The target is a HIT domain-containing protein from the Terrabacteria group, a member of the histidine triad family. The site addressed here combines a short helix near the amino terminus with neighboring loops and strand residues, mixing hydrophobic side chains with charged and polar ones.

Target sequence: MDNCIFCKIISGDIPSSVLYEDEAFKVIMDISPAAKGHAIIIPKKHFANLFELEDDFANKLLIVAKKVAKAMKKELECDGINLLQNNGEAAGQSVFHIHFHLIPRYHDDKVKITWTPGQYKDGEAKELADKIARHIS

The starting design is a 65-residue minibinder that meets this site with its first two helices.

Starting sequence: NPRMEAAISLLRGFADEALRTKTEEDFTQAKYVAYQILDRGSGNPDAVRRVSAMLSAVQEVLRAQ

Modelled complex:
């Protein structure tokens, strides 16, 4: 809050290159981009992560992401776009004001967003899905 | 430029906190603020000089770890 850089960017106290803004979100260029054109969508209210994000903001997010992604594709003519959001240090979150990355991608680019695929044993995926589903309210 | 002075004052606060706590989060935040100011204030030589000095101080402590 007082020490949150994204709150200060929202207020304008810290300057940024803004490419879209409405009542709920500010979208800025990431100054340390994974690729040229990398943008981040920041809600104008402070939520640390997806678990804290209020439904009103969650409902509006994809509309904003869609608008910005379409503009990025038109201007950059990129081959793809990642929409990425991290929750917790283990997932790569370093600023605890929720933000959503839009990263333009090109065939053979140097951006590293990968994993080594694993494998389930027979029936394991279904069993785990049932266990997780019991907690969805 | 009062807006630039206010931004530099905020950076001083973030830099001081990073130097005190030495956490990766605080270093990341201080560096990000410095880069934002440098990007938008590049035509102000005094601001560039002051911000670069604070950024160098933060980066030097980080390298020592």
């Amino acid at each position: 809050m007082d020490n949150c850089i994204f709150c200060k960017i929202i207020s304008g106290d810290i300057p940024s290159s803004v490419l879209y803004e409405d009542e709920a979100f500010k979208v800025i260029m990431d100054i340390s981009p994974a690729a040229k054109g990398h943008a981040i969508i920041i809600p104008k209210k402070h939520f640390a992560n997806l678990f804290e994000l209020e439904d009103d903001f969650a409902n509006k997010l994809l509309i904003v992401a869609k608008k910005v992604a379409k503009a990025m594709k038109k201007e950059l003519e990129c081959d793809g776009i990642n929409l990425l959001q991290n929750n917790g240090e283990a997932a790569g979150q370093s600023v605890f004001h929720i933000h959503f990355h839009l990263i333009p991608r090109y065939h053979d680019d140097k951006v590293k967003i990968t994993w080594t695929p694993g494998q389930y044993k027979d029936g394991e995926a279904k069993e785990l899905a049932d266990k997780i589903a019991r907690h969805i309210s | 430029n009062p807006r630039m002075e206010a931004a530099i004052s905020l950076l001083r606060g973030f830099a001081d906190e990073a130097l005190r706590t030495k956490t990766e989060e605080d270093f990341t935040q201080a560096k990000y603020v410095a880069y934002q100011i440098l990007d938008r204030g590049s035509g102000n030589p005094d601001a560039v000089r002051r911000v670069s000095a604070m950024l160098s101080a933060v980066q030097e402590v980080l390298r020592a770890q």

All structures and binding effects described here are computed, and none is measured. Each round mutates the best design so far, called the parent, and is compared with it.

## Round 1: E24R

Is predicted binding preserved, improved, or reduced following E24R? Greatly improved, and the variant becomes the parent. Glu24, on the binder's second helix, has no steady target contact, while arginine just reaches target Glu89. Hydrogen bonds also appear from binder Asp26 to target Asn3 and from binder Arg40 to target Ser17. Trading a negative charge for a positive one near a glutamate plausibly helps, though so light a contact may not explain the whole gain.

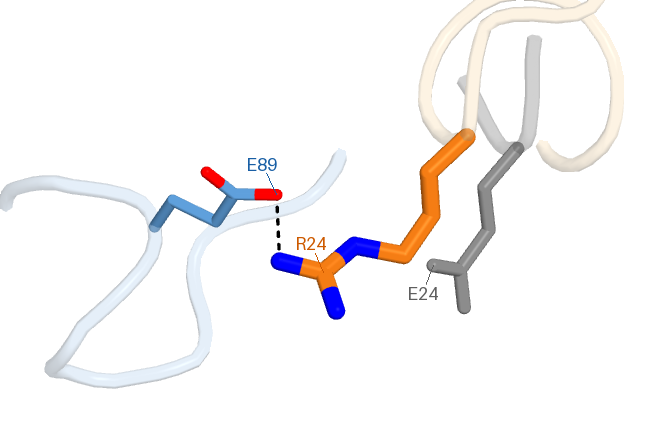
E24R beside target Glu89, with the old side chain gray, the new one orange and target residues blue. Here and below, any dashes link polar atoms that lie close in one sampled model; the discussion ignores those that don't recur across predictions.

## Round 2: Y32F

Quick check on Y32F: gain, loss, or wash? A large predicted loss, so the tyrosine stays. On the second helix, Tyr32 rests against target Ile5 and Ile31, whereas phenylalanine sits against Ile5, Phe6 and Ile9. The mutation removes only a hydroxyl, which in the starting model hydrogen-bonds to target Asp30 and the Ile31 backbone. That group probably helps position the ring.

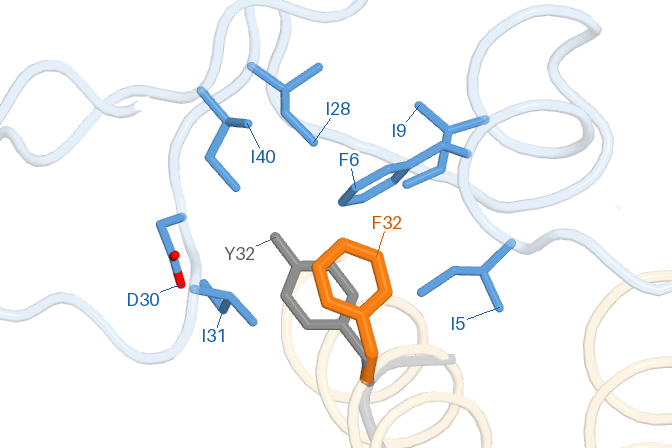
Y32F with target residues including Ile5, Phe6, Ile9, Asp30 and Ile31.

## Round 3: Q36W

How does Q36W rate as a change to binding? Harmful, by prediction, and it is dropped. Gln36, on the second helix, lies against target Ile14, Ser16 and Ile31. Tryptophan gives up Ser16 and reaches target Ile9 and Ile28. These hydrophobic neighbors should suit it, so the difficulty may be its bulky, rigid ring.

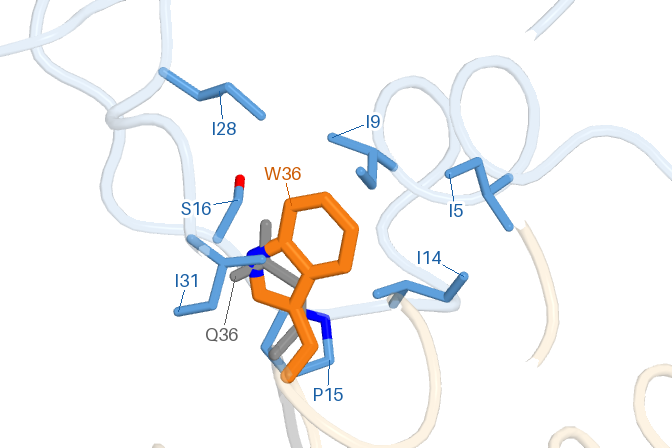
Q36W with target residues including Ile9, Ile14, Ser16, Ile28 and Ile31.

## Round 4: V33A

Is the V33A variant better, worse, or tied? Better in the prediction, and it becomes the parent. Val33, on the second helix, presses against target Ile5 and Ile14, which alanine only grazes. Binder Thr28 now meets target Val95 and binder Tyr32 meets target Phe6, although binder Asp26 loses its hydrogen bond. A smaller side chain may let the helix settle more comfortably.

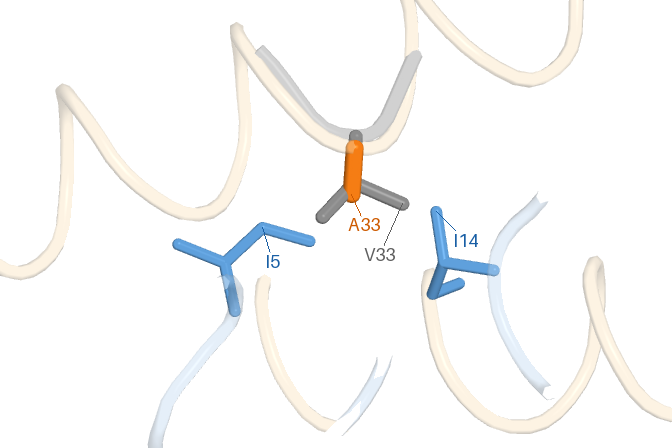
V33A with target Ile5 and Ile14.

## Round 5: R3I, E17L and Y32E

Do R3I, E17L and Y32E together make this binder stickier? No, it is predicted to be far less sticky, and the parent stands. The variant cannot be placed reliably on the target. In the parent, first-helix Arg3 and Glu17 merely brush target Gly12 and Asn3, respectively, while binder Tyr32 nestles among hydrophobic residues and hydrogen-bonds to target Asp30 and the Ile31 backbone. Replacing that ring with a negative charge is the likeliest cause, but the three effects cannot be separated.

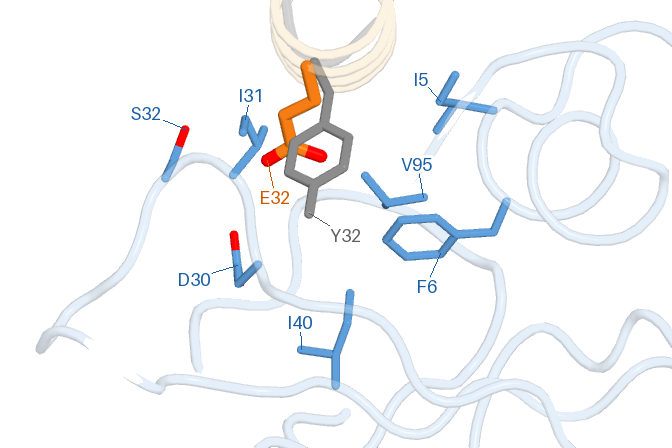
Y32E, laid onto the parent's pose, with target residues including Ile5, Phe6, Asp30 and Ile31.

## Round 6: E17D

Does E17D preserve, improve, or reduce binding? Predicted binding is preserved, and the parent is kept. The shorter aspartate turns a glancing contact with target Asn3 into a hydrogen bond. Such a bond may bring little when water can satisfy the same groups.

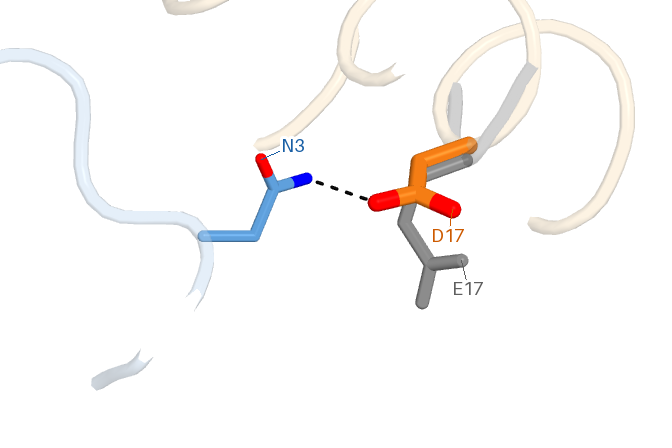
E17D with target Asn3.

## Round 7: E25F

Is E25F a gain, a loss, or a wash? A large computed loss, so it is set aside. Glu25, on the second helix, contacts target Ser94 and Phe96 and hydrogen-bonds to the Phe96 backbone. With phenylalanine, no dependable bound arrangement emerges. An aromatic neighbor might seem to suit Phe96, but the ring cannot replace that hydrogen bond, which probably matters more.

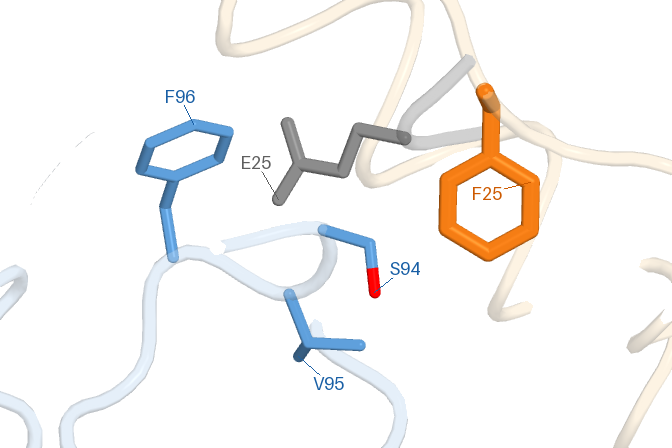
E25F with target Ser94, Val95 and Phe96.

## Round 8: A7K, E17K and E25V

How would you rate A7K, E17K and E25V together? Very harmful, the prediction says, and none is kept. The binder's placement is again uncertain. In the parent, first-helix Ala7 skims target Asp13, Ile14 and Pro15, and binder Glu17 skims target Asn3. Valine, like phenylalanine, cannot make Glu25's bond to the target backbone. That fits the previous round, although either lysine could contribute.

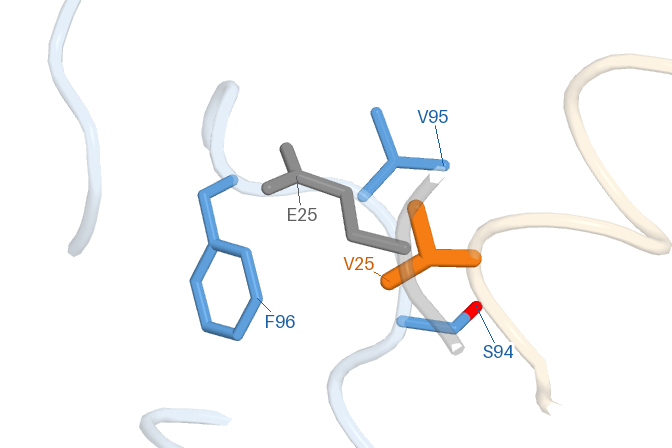
E25V with target Ser94, Val95 and Phe96.

## Round 9: A6R

Which tag fits A6R: better, worse, or tie? Better, as modelled, and it joins the parent. Ala6, on the first helix, makes no lasting contact, while arginine lies against target Asp13 and forms a salt bridge with it. The new charge pair apparently outweighs the lost contact between binder Thr28 and target Val95.

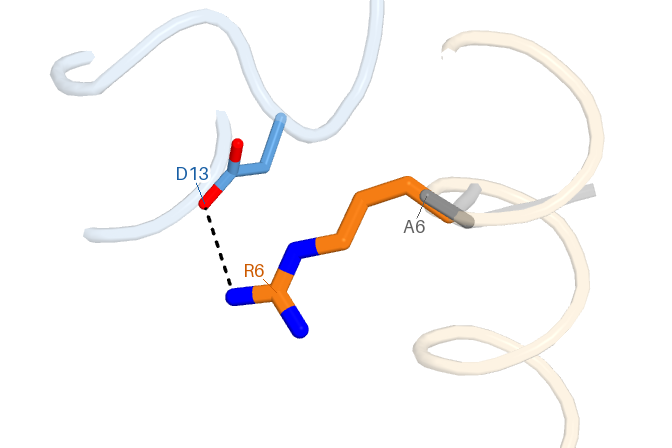
A6R with target Asp13.

## Round 10: Q36L

Does Q36L make the binder stickier to the target? Yes, it is predicted to be stickier, and leucine is carried forward. It keeps glutamine's contacts with target Ile14, Ser16 and Ile31 and adds Ile9, while binder Tyr32 loses touch with target Ile5. A medium-sized hydrophobic side chain seems to suit this cluster of isoleucines better than a polar amide.

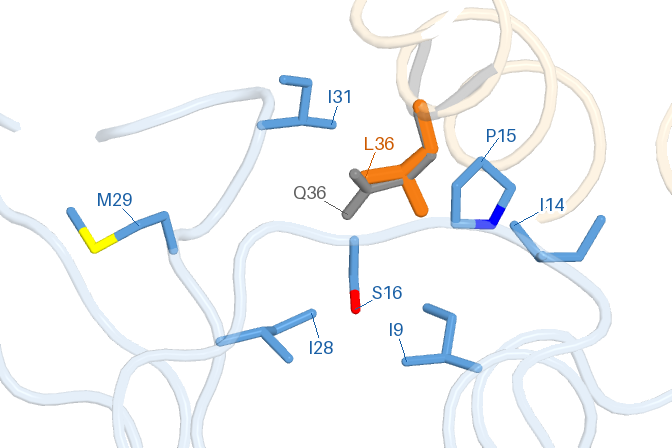
Q36L with target residues including Ile9, Ile14, Ser16 and Ile31.

## Round 11: L36W

Following L36W, is binding preserved, improved, or reduced? Reduced in the prediction, so leucine stays. Tryptophan leaves target Ile14 and spreads onto Ile5, Phe6, Pro15 and Ile28. Meanwhile, binder Tyr32 loses its contacts with target Phe6 and Ile9 and its hydrogen bond to Asp30. The large ring seems to gain its surface at the expense of its neighbor one helical turn away.

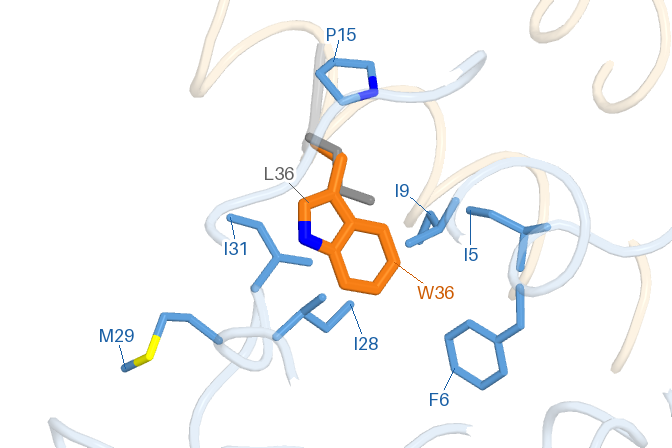
L36W with target residues including Ile5, Phe6, Ile9, Pro15 and Ile28.

## Round 12: L10V

Gain, loss, or wash for L10V? A predicted wash, leaving the parent unchanged. Either side chain at this first-helix position touches target Lys8, Asp13 and Ile14. Elsewhere, binder Ile37 gains target Ile14 and binder Tyr32 loses target Phe6. Leucine's extra length appears unnecessary here.

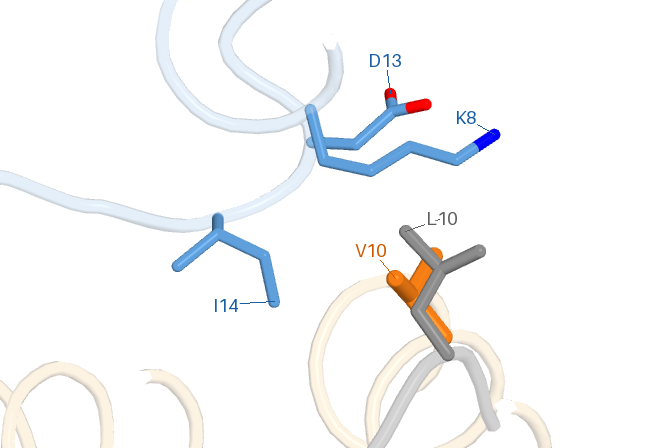
L10V with target Lys8, Asp13 and Ile14.

## Round 13: L36V

How does the same shortening rate at another position, as L36V? Very harmful to predicted binding, and it is dropped. Valine keeps target Ile14 and Ile31 and picks up Pro15, but no longer reaches Ile9 or Ser16. Binder Tyr32 also loses both its packing and its hydrogen bond with target Asp30. Taken with tryptophan, this suggests that position 36 needs a particular size and shape as well as hydrophobicity.

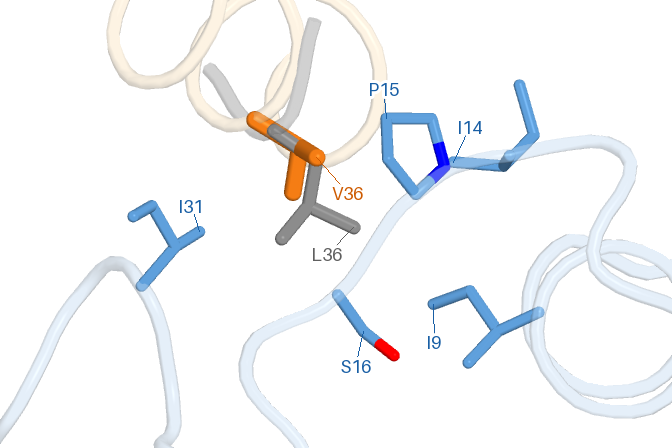
L36V with target Ile9, Ile14, Pro15, Ser16 and Ile31.

## Round 14: L10V, T28F and G41Y

Is the variant with L10V, T28F and G41Y better, worse, or tied? Better by computation, and all three enter the parent. Binder Val10 keeps target Lys8 and Ile14 but loses Asp13. On the second helix, Phe28 lies against target Ser94 and Val95, as threonine does, and Tyr41 lightly touches target Pro15, where glycine has no steady contact. The shifts at binder Ile37 and Tyr32 from round 12 recur. Since L10V alone is neutral, the larger surface of one or both rings may help, but neither can be credited separately.

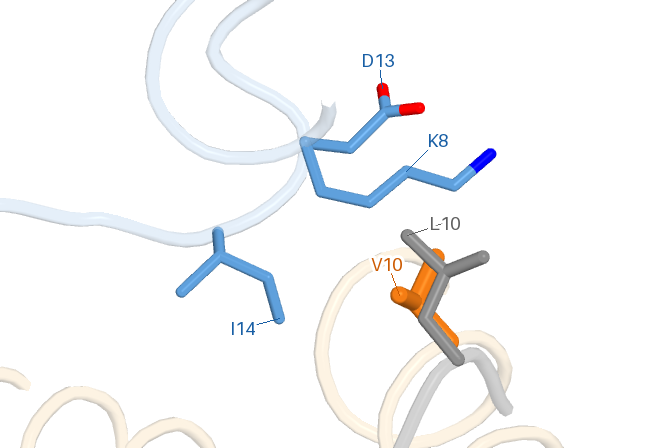
L10V with target Lys8, Asp13 and Ile14.

## Round 15: D26N

Does D26N make this binder stickier? No, it is expected to be about equally sticky, so aspartate stays. Both side chains hydrogen-bond from the second helix to target Asn3, suggesting that this contact does not need a charge.

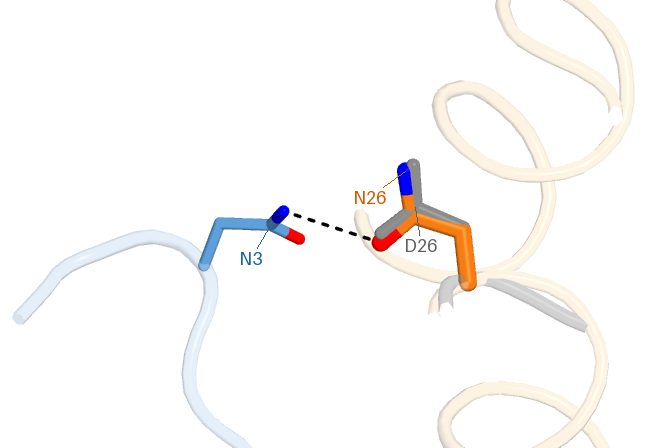
D26N with target Asn3.

## Round 16: E17R

Is binding preserved, improved, or reduced with E17R? Preserved, as modelled, and the parent is retained. Arginine rests more fully against target Asn3 than glutamate does, while binder Asp26 loses its hydrogen bond to the same residue. The two changes may offset each other.

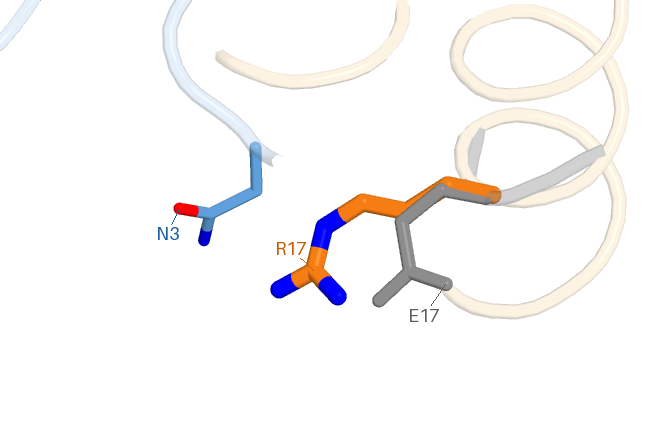
E17R with target Asn3.

## The resulting design

The best design is the round 14 variant, which carries A6R, L10V, E24R, T28F, V33A, Q36L and G41Y. It ranks far above the start in predicted binding, and its interface is modelled with confidence.

Final sequence: NPRMERAISVLRGFADEALRTKTREDFFQAKYAAYLILDRYSGNPDAVRRVSAMLSAVQEVLRAQ

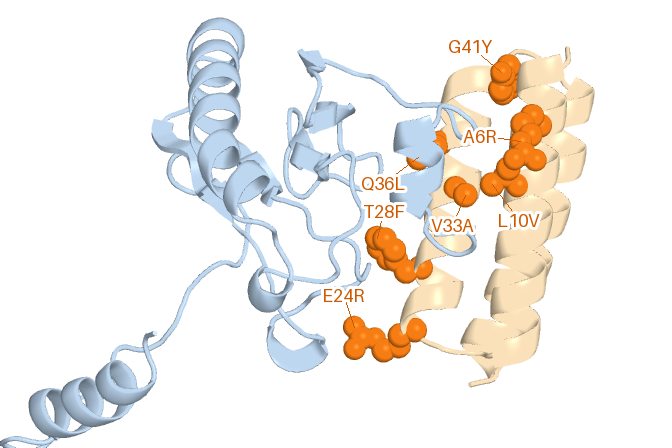
The final complex, with the target pale blue, the binder pale orange and side chains that differ from the start as orange spheres.

## What this target wants

The predictions favor an interface carried by the binder's second helix, especially positions 25, 32 and 36. Glutamate at 25 hydrogen-bonds to the target's Phe96 backbone. Tyrosine at 32 combines ring packing with hydrogen bonds to target Asp30 and the Ile31 backbone. Leucine at 36 fits among target Ile9, Ile14 and Ile31, and nearby, the smaller alanine is preferred to valine at binder position 33.

Around this core, the predictions favor arginines at binder positions 6 and 24, which form salt bridges with target Asp13 and Glu89 in the final model. Aromatic residues at 28 and 41 are supported only in combination, alongside Val10. The single mutations tried at 10, 17 and 26 make little difference.

The changes to avoid, by prediction, are hydrophobic replacements for binder Glu25, removal of the Tyr32 hydroxyl, and a side chain at 36 as short as valine or as bulky as tryptophan.